# Minibinder mutations against a YdhG-like domain-containing protein

The target was a YdhG-like domain-containing protein from Gammaproteobacteria.

Target sequence: MKPASVEDYIASKPPNAQQRLRELQSYLRATVAEAQDLLKWGKPALVDDGILFVYAAAKNHISLHPTPSVVAQLQNQLGSHEYSENTIKFPINEPIPSTLVTTIAELRVFEKNSLGIKWR

Starting binder sequence: MTEMERLMRRGEGDAALFREFARWYYRQQGIDPEDASDDEYEAAVGAYFRAEAAYDRREARRRRHR

Predicted structure:
């Protein structure tokens, strides 16, 4: 059965993934209080006049997709977190780093609102 | 013409571009888009943004030659 909401998506995951998804969601939402929690192609997204972020759980990590522009700007700040073109990975067995996620969110909101950069 | 070029010419944005690209990408791999695994989703995300970067580089080159 496919989830009908972000809440249902999170509830469908094993307990440790649920915890990490709620941590991530909470940190992102703190930066973007007016954004809507919606599913995009079955994955959690935060939307405010376009997509701000998409995130998802995999077996051993949570993936966050802000934009390639945000990932490129923060490469030196990602530490040991795995990343690619528009993916930053957070291990499920560790707390989601609130300071790093807040930095990602602030930069994404800035680029969207000030520079008009779309998720695509 | 690449799939990314086709999508960009339609003028659609945001969620529609990735959704259509990913469905095309899955089908090229023999994957039912409704049954894509987490790993297949991650591969589709990577492929999409690599294709976008390649498209942007080609557009920048075209502008330099005009």

All structures and binding outcomes described here were computed, not measured.

## Design 1: aspartate 14 to glutamine

Binder Asp14, in helix 2, lay against target Gly50 and hydrogen-bonded to the backbone of Ile51. After its mutation to glutamine, the binder showed a loss in predicted affinity relative to the parent (the best design so far, here the starting sequence).

Gln14 rested on target Arg120 instead, and binder Met8, Ala15 and Phe18 lost their respective contacts with target Arg120, Trp41 and Trp119. A neutral amide probably held the target backbone less well than a carboxylate. Asp14 was kept.

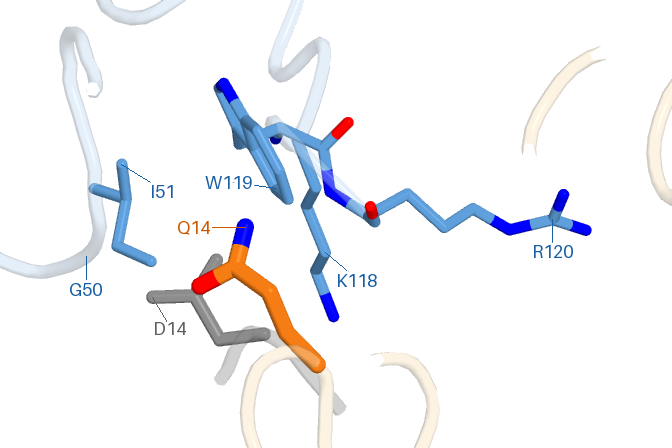
Aspartate 14 (gray) to glutamine (orange), with target residues including Gly50, Ile51 and Arg120 in blue. Each close-up shows one of several predicted models, with close polar atoms joined by dashes; the text follows the consensus of the predictions, so the two can differ.

## Design 2: tyrosine 41 to alanine

Binder Tyr41, in helix 3, packed against target Lys43 and hydrogen-bonded to His65. It was changed to alanine, and the predicted outcome for binding was a steep decline.

The complex could not be modelled with confidence. A methyl group offers neither the surface of the ring nor its hydroxyl, so both interactions were presumably lost. Tyr41 stayed.

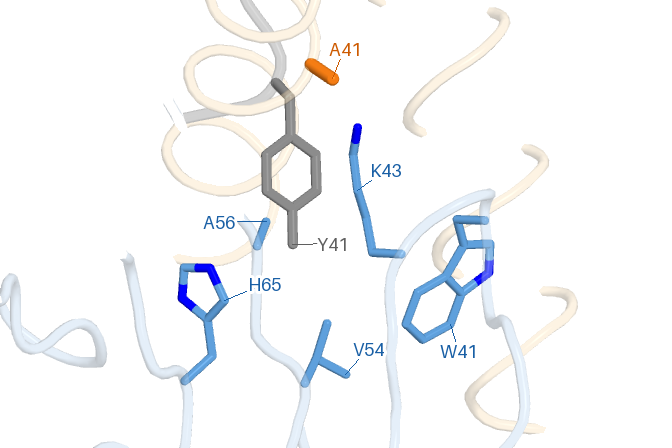
Tyrosine 41 to alanine, with target Trp41, Lys43 and His65.

## Design 3: aspartate 14 to histidine

Histidine replaced binder Asp14, the partner of target Gly50 and the Ile51 backbone. This mutation seemed to hurt predicted binding.

His14 lay against target Lys118 and Arg120 without the backbone hydrogen bond. Binder Met8 also came away from target Arg120, and binder Ala15 from target Trp41. The largely neutral ring appeared to be a poor substitute for a charged hydrogen-bond acceptor, and it was not retained.

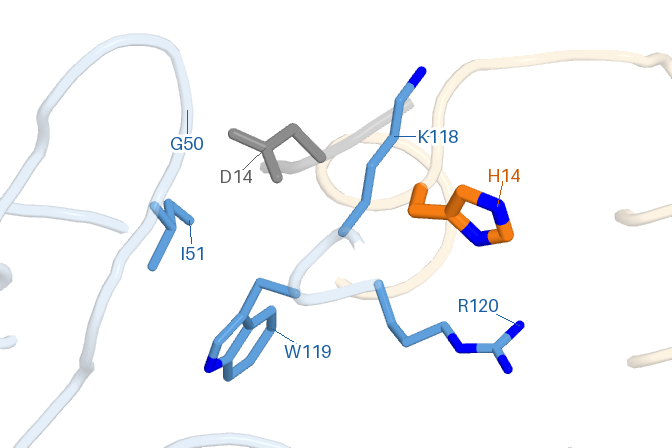
Aspartate 14 to histidine, with target Ile51, Lys118 and Arg120.

## Design 4: arginine 19 to isoleucine

Binder Arg19, in helix 2, only grazed target Trp41. After its mutation to isoleucine, computed affinity was about level with the parent's.

Ile19 packed against that tryptophan, binder Ala15 reached target Trp119, and binder Asp38 gained a salt bridge to target Lys13. However, Asp38 left target Ala58, and binder Tyr48 left target Arg120. The gains and losses may have cancelled, and the parent was unchanged.

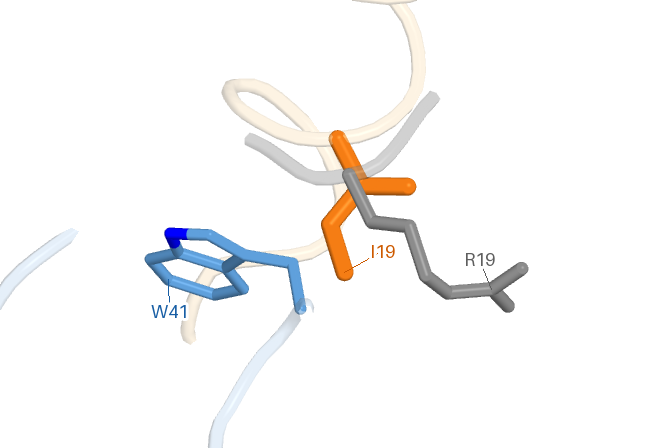
Arginine 19 to isoleucine, beside target Trp41.

## Design 5: phenylalanine 18 to leucine

Binder Phe18, in helix 2, sat against target Trp41 and Trp119. It was changed to leucine, and the result was a large decline in predicted binding.

No reliable bound structure emerged. Leucine is hydrophobic but smaller and branched, which suggested that the tryptophans needed a flat aromatic partner. Phe18 was kept.

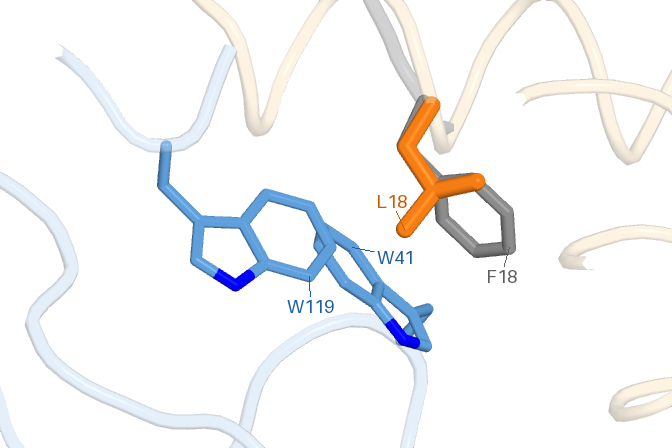
Phenylalanine 18 to leucine, overlaid on the parent's pose, with target Trp41 and Trp119.

## Design 6: tyrosine 41 to histidine

Histidine took the place of binder Tyr41, which touched target Lys43 and hydrogen-bonded to His65. In the predictions, this appeared to hurt binding badly.

The binder's position on the target became uncertain. Histidine is aromatic and can hydrogen-bond, but it may have been too short to reach as far as the tyrosine hydroxyl. The mutation was dropped.

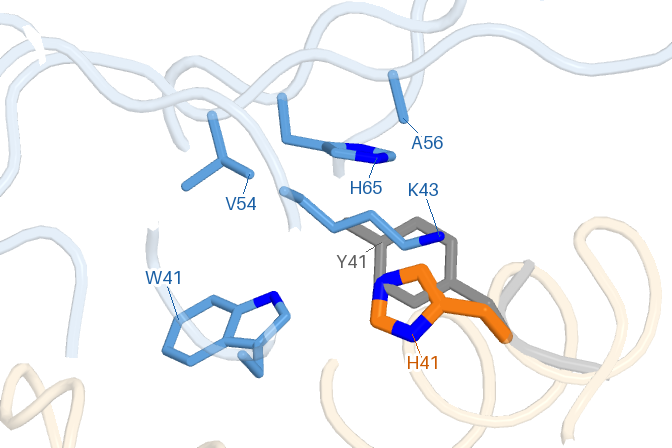
Tyrosine 41 to histidine, overlaid on the parent's pose, with target Trp41, Lys43 and His65.

## Design 7: aspartate 14 to tryptophan

Binder Asp14, which met the target at Gly50 and the Ile51 backbone, became tryptophan. After this mutation, the binder showed a large loss in modelled affinity relative to the parent.

It could not be placed reliably on the target. The indole removed the carboxylate and probably added more bulk than would fit beside that stretch of backbone. Asp14 remained.

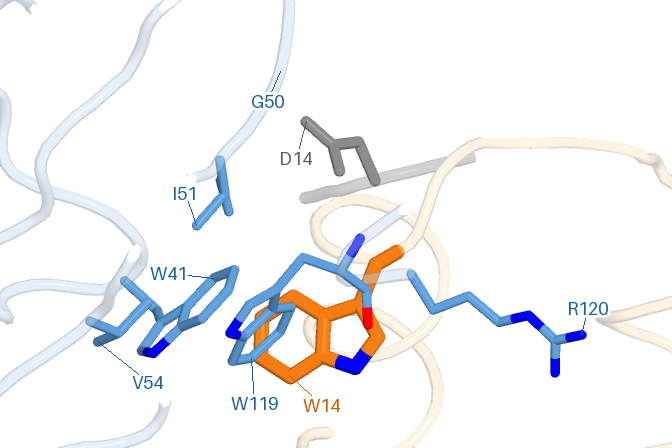
Aspartate 14 to tryptophan, superposed on the parent's pose, with target Gly50, Ile51 and Trp119.

## Design 8: arginine 50 to phenylalanine

Binder Arg50, in helix 3, made only glancing contact with target Glu85. It was changed to phenylalanine, and the computed outcome for binding was a sharp decline.

No trustworthy complex was obtained, and so light a contact did not explain so large an effect. Losing a positive charge near the glutamate or exposing a hydrophobic ring might have contributed. Arg50 was kept.

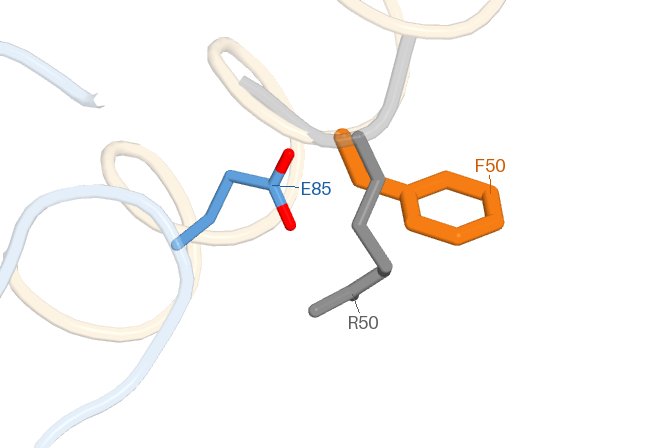
Arginine 50 to phenylalanine, beside target Glu85.

## Design 9: aspartate 14 to glutamate

Glutamate replaced binder Asp14, which lay on target Gly50 and hydrogen-bonded to the Ile51 backbone. This mutation seemed to help predicted binding.

Glu14 hydrogen-bonded to the backbones of target Ile51 and Trp119 and also packed against Ile51. Binder Phe49 gained contact with target Arg120, while binder Ala15 lost contact with target Trp41. The extra methylene probably brought the carboxylate within better reach of the backbone. Glutamine, similar in length, had fared worse, so charge seemed to matter too. This design became the parent.

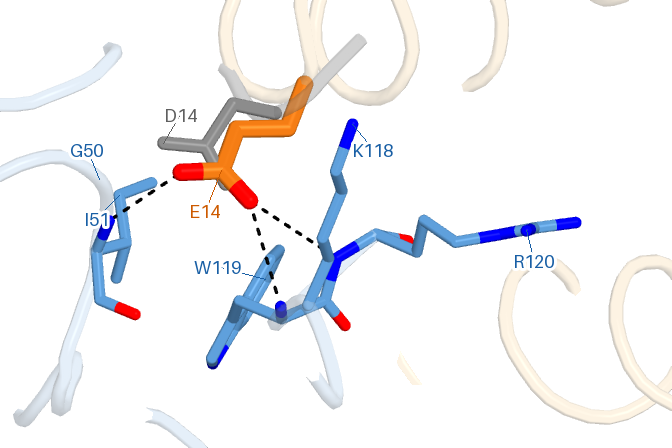
Aspartate 14 to glutamate, with target Gly50, Ile51 and Trp119.

## Design 10: phenylalanine 49 to methionine

In the new parent, binder Phe49 in helix 3 nestled among target Pro68, Asn86, Trp119 and Arg120. After its mutation to methionine, expected affinity fell far below the parent's.

The modelling settled on no convincing complex. A slender, flexible side chain probably could not cover these surfaces as a rigid ring did. Phe49 stayed.

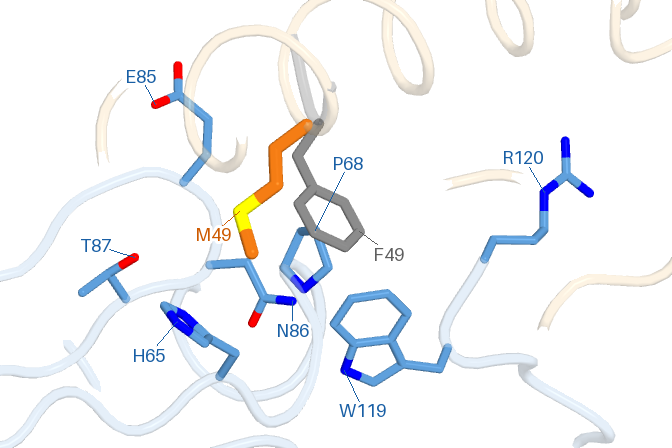
Phenylalanine 49 to methionine, overlaid on the parent's pose, with target Pro68, Asn86, Trp119 and Arg120.

## Design 11: tyrosine 41 to threonine

Binder Tyr41, still against target Lys43 and hydrogen-bonded to His65, was changed to threonine. The predicted outcome was a severe decline in binding.

The bound arrangement was left in doubt. Threonine keeps a hydroxyl but holds it close to the backbone, so it likely lacked both the reach and the packing surface of tyrosine. It was not carried forward.

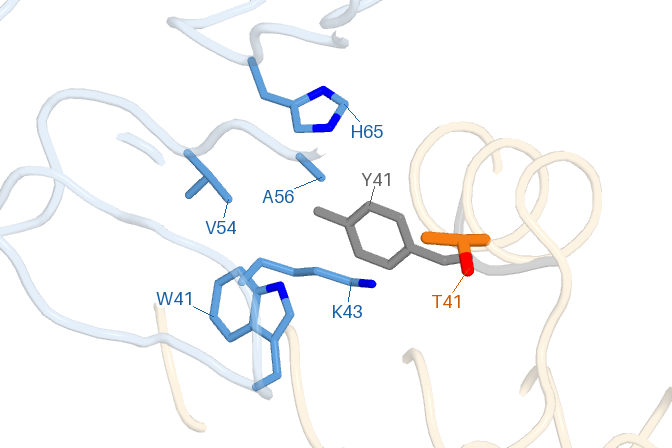
Tyrosine 41 to threonine, superposed on the parent's pose, with target Trp41, Lys43 and His65.

## Design 12: phenylalanine 18 to tryptophan

Tryptophan replaced binder Phe18, whose ring touched target Trp41 and Trp119. The mutation appeared to do great harm to modelled binding.

There was no dependable structure to inspect. Taken with the leucine result, this suggested a close requirement for shape, with indole too large despite being aromatic. Phe18 was retained.

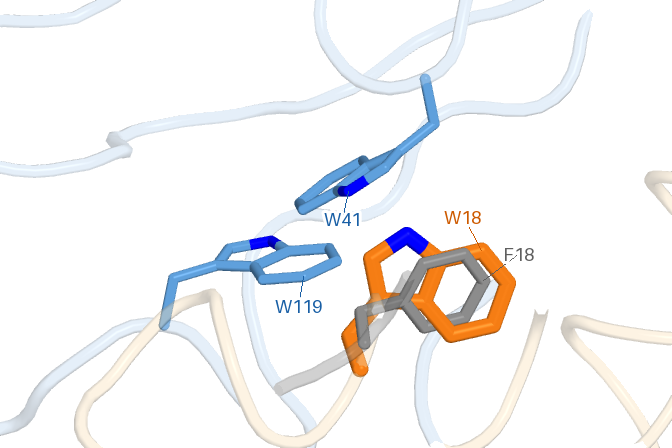
Phenylalanine 18 to tryptophan, with target Trp41 and Trp119.

## Design 13: glutamate 52 to leucine

Binder Glu52, in helix 3, formed a salt bridge with target Arg120. After its mutation to leucine, the binder showed a gain in predicted affinity over the parent.

Leu52 packed against the same arginine. Binder Tyr41 moved its hydrogen bond from target His65 to target Trp41 and packed against that ring too. Binder Phe49 traded target Arg120 for Glu85, which binder Arg50 no longer lay against.

Arginine has a hydrocarbon stem that leucine can cover, and this may have been worth more than the salt bridge, although the shifts elsewhere could also have contributed. This design, carrying Glu14 and Leu52, became the parent.

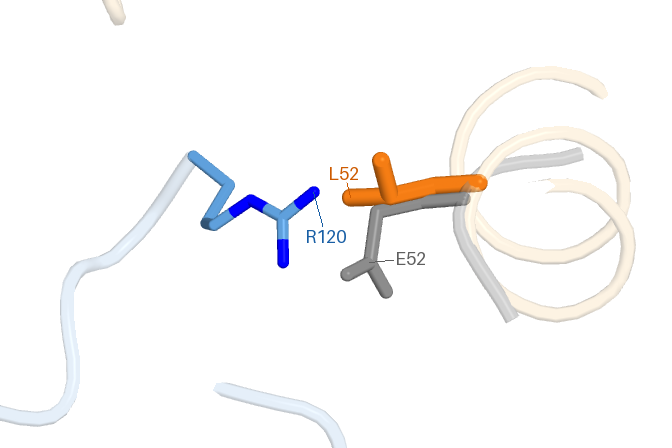
Glutamate 52 to leucine, beside target Arg120.

## Design 14: aspartate 38 to phenylalanine

Binder Asp38, in helix 3, made a salt bridge with target Lys43 and touched Ala58. It was changed to phenylalanine, and the result was a large drop in computed binding.

No bound position could be assigned with confidence. The ring could not pair with the lysine's charge and may have crowded the surface near the alanine. Asp38 was kept.

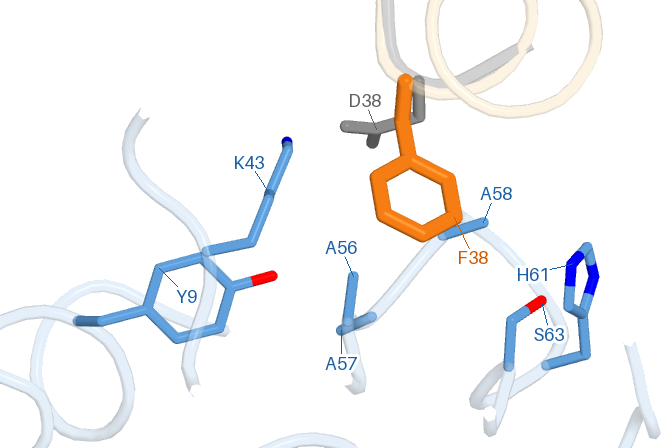
Aspartate 38 to phenylalanine, overlaid on the parent's pose, with target Lys43, Ala58 and their neighbors.

## Design 15: tyrosine 41 to aspartate

Aspartate replaced binder Tyr41, which now hydrogen-bonded to target Trp41 and packed against both it and Lys43. This seemed to hurt predicted binding severely.

Asp41 touched target Lys43 and formed a salt bridge with it, but the contacts with target Trp41 disappeared, and binder Asp38 left target Ala58. The new charge pair apparently could not make up for the long aromatic side chain. Tyr41 remained.

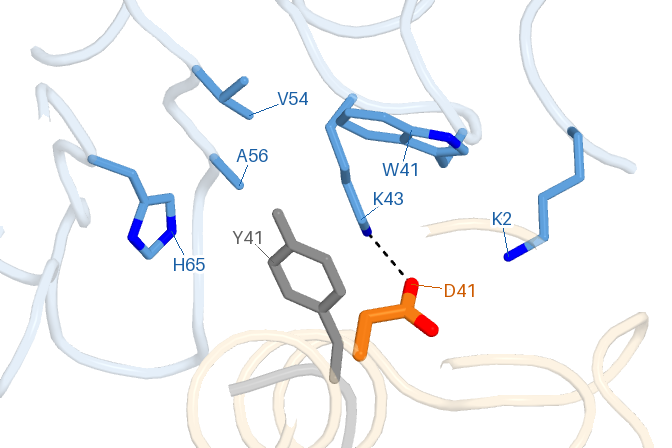
Tyrosine 41 to aspartate, with target Trp41, Lys43 and His65.

## Design 16: glutamate 14 to tryptophan

In this parent, binder Glu14 hydrogen-bonded to the backbone of target Ile51 and leaned on Arg120. After its mutation to tryptophan, the binder showed a large loss in expected affinity.

Trp14 lay against target Lys118 and Arg120 without the backbone bond. Binder Phe49 gained contact with target Arg120, but binder Tyr48 lost its hydrogen bond to that residue's backbone. As with histidine, ring packing seemed unable to replace the carboxylate. Glu14 stayed.

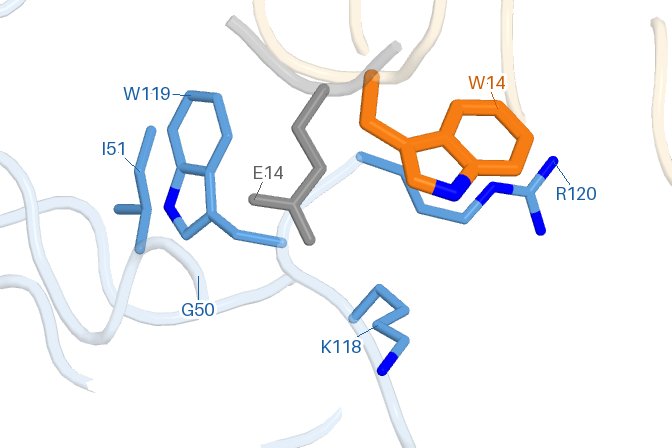
Glutamate 14 to tryptophan, with target Ile51, Lys118 and Arg120.

## Design 17: methionine 8 to glutamate

Binder Met8, in helix 1, just brushed target Arg120. It was changed to glutamate, and the predicted outcome for binding was essentially no change.

Glu8 formed a salt bridge with target Lys118. Binder Arg9 gained backbone-to-backbone hydrogen bonds with target Asp49 and Gly50 and packed against Asp49. These mostly polar contacts may have only repaid the cost of displacing water. The parent kept Met8.

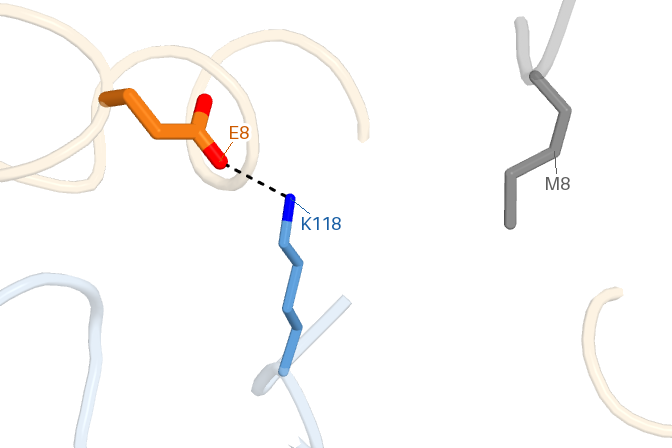
Methionine 8 to glutamate, with the parent binder overlaid on the new pose beside target Lys118.

## Design 18: phenylalanine 49 to leucine

Leucine replaced binder Phe49, which sat among target Pro68, Glu85, Asn86 and Trp119. The mutation looked very damaging to computed binding.

The complex was too uncertain to interpret. Since methionine had also fared poorly, this site probably needed the breadth of an aromatic ring as well as hydrophobicity. Phe49 was retained.

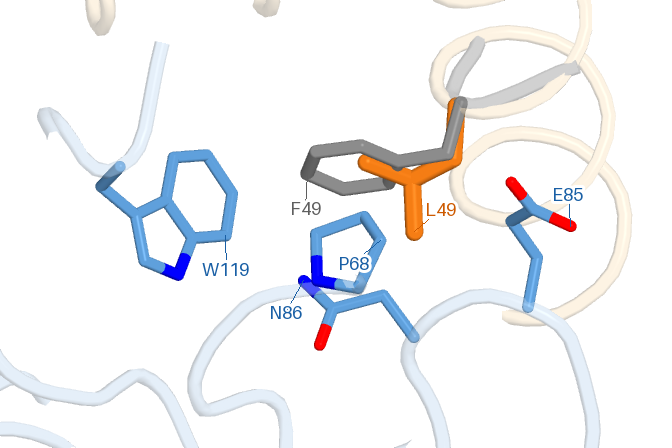
Phenylalanine 49 to leucine, superposed on the parent's pose, with target Pro68, Glu85, Asn86 and Trp119.

## Design 19: alanine 15 to methionine

Binder Ala15, in helix 2, rested against target Trp41 in this parent. After its mutation to methionine, the binder showed a loss in predicted affinity.

Met15 reached target Lys40, Trp41, Ile51 and Trp119, but binder Tyr41 lost its hydrogen bond and packing with target Trp41. The longer side chain may have disturbed a more valuable interaction than those it added. Ala15 was kept.

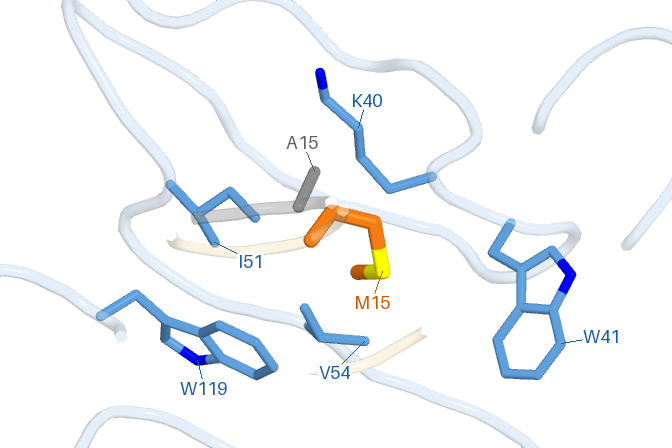
Alanine 15 to methionine, with target Lys40, Trp41, Ile51 and Trp119.

## Aspartate 14 to glutamate with glutamate 52 to leucine

Design 13 was the best overall. With these two mutations, it was predicted to bind far better than the starting binder, and its interface was modelled with confidence.

Final binder sequence: MTEMERLMRRGEGEAALFREFARWYYRQQGIDPEDASDDEYEAAVGAYFRALAAYDRREARRRRHR

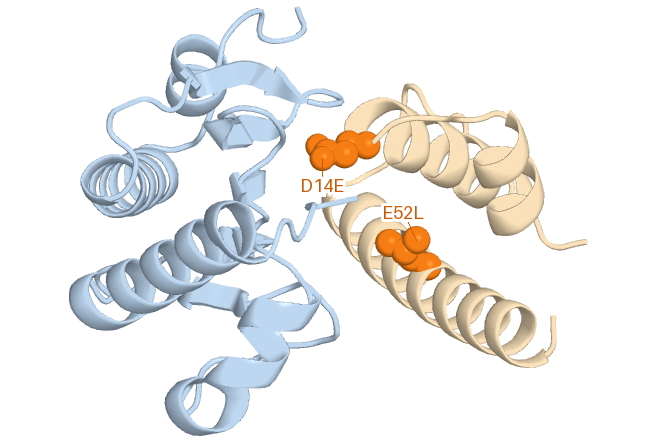
The whole final complex, with the target pale blue, the binder pale orange, and binder Glu14 and Leu52 as orange spheres.

## What the predictions favored

The predictions favored three aromatic binder residues: Phe18 against target Trp41, Tyr41 against target Trp41 and Lys43, and Phe49 among target Pro68, Glu85, Asn86 and Trp119. Every replacement tried at these positions, including other rings, greatly weakened predicted binding.

Binder position 14 did best with a carboxylate, preferably glutamate, hydrogen-bonded to the target's Ile51 backbone. Binder Asp38, paired with target Lys43, was much preferred to phenylalanine. Against target Arg120, leucine outperformed glutamate at binder position 52, while binder Asp56 supplied a salt bridge and Tyr48 added packing and a backbone hydrogen bond. Those last two positions were not varied, nor were binder Glu34 (with target Lys2), Glu42 (with target His61 and Ser63) and Val45 (with target His65).

The predictions argued against neutral or bulky residues at binder position 14, methionine in place of the small Ala15 and, for unclear reasons, phenylalanine at 50. Added contacts at positions 8 and 19 made little difference, so preserving the aromatic and acidic anchors appeared to matter more than touching more of the target.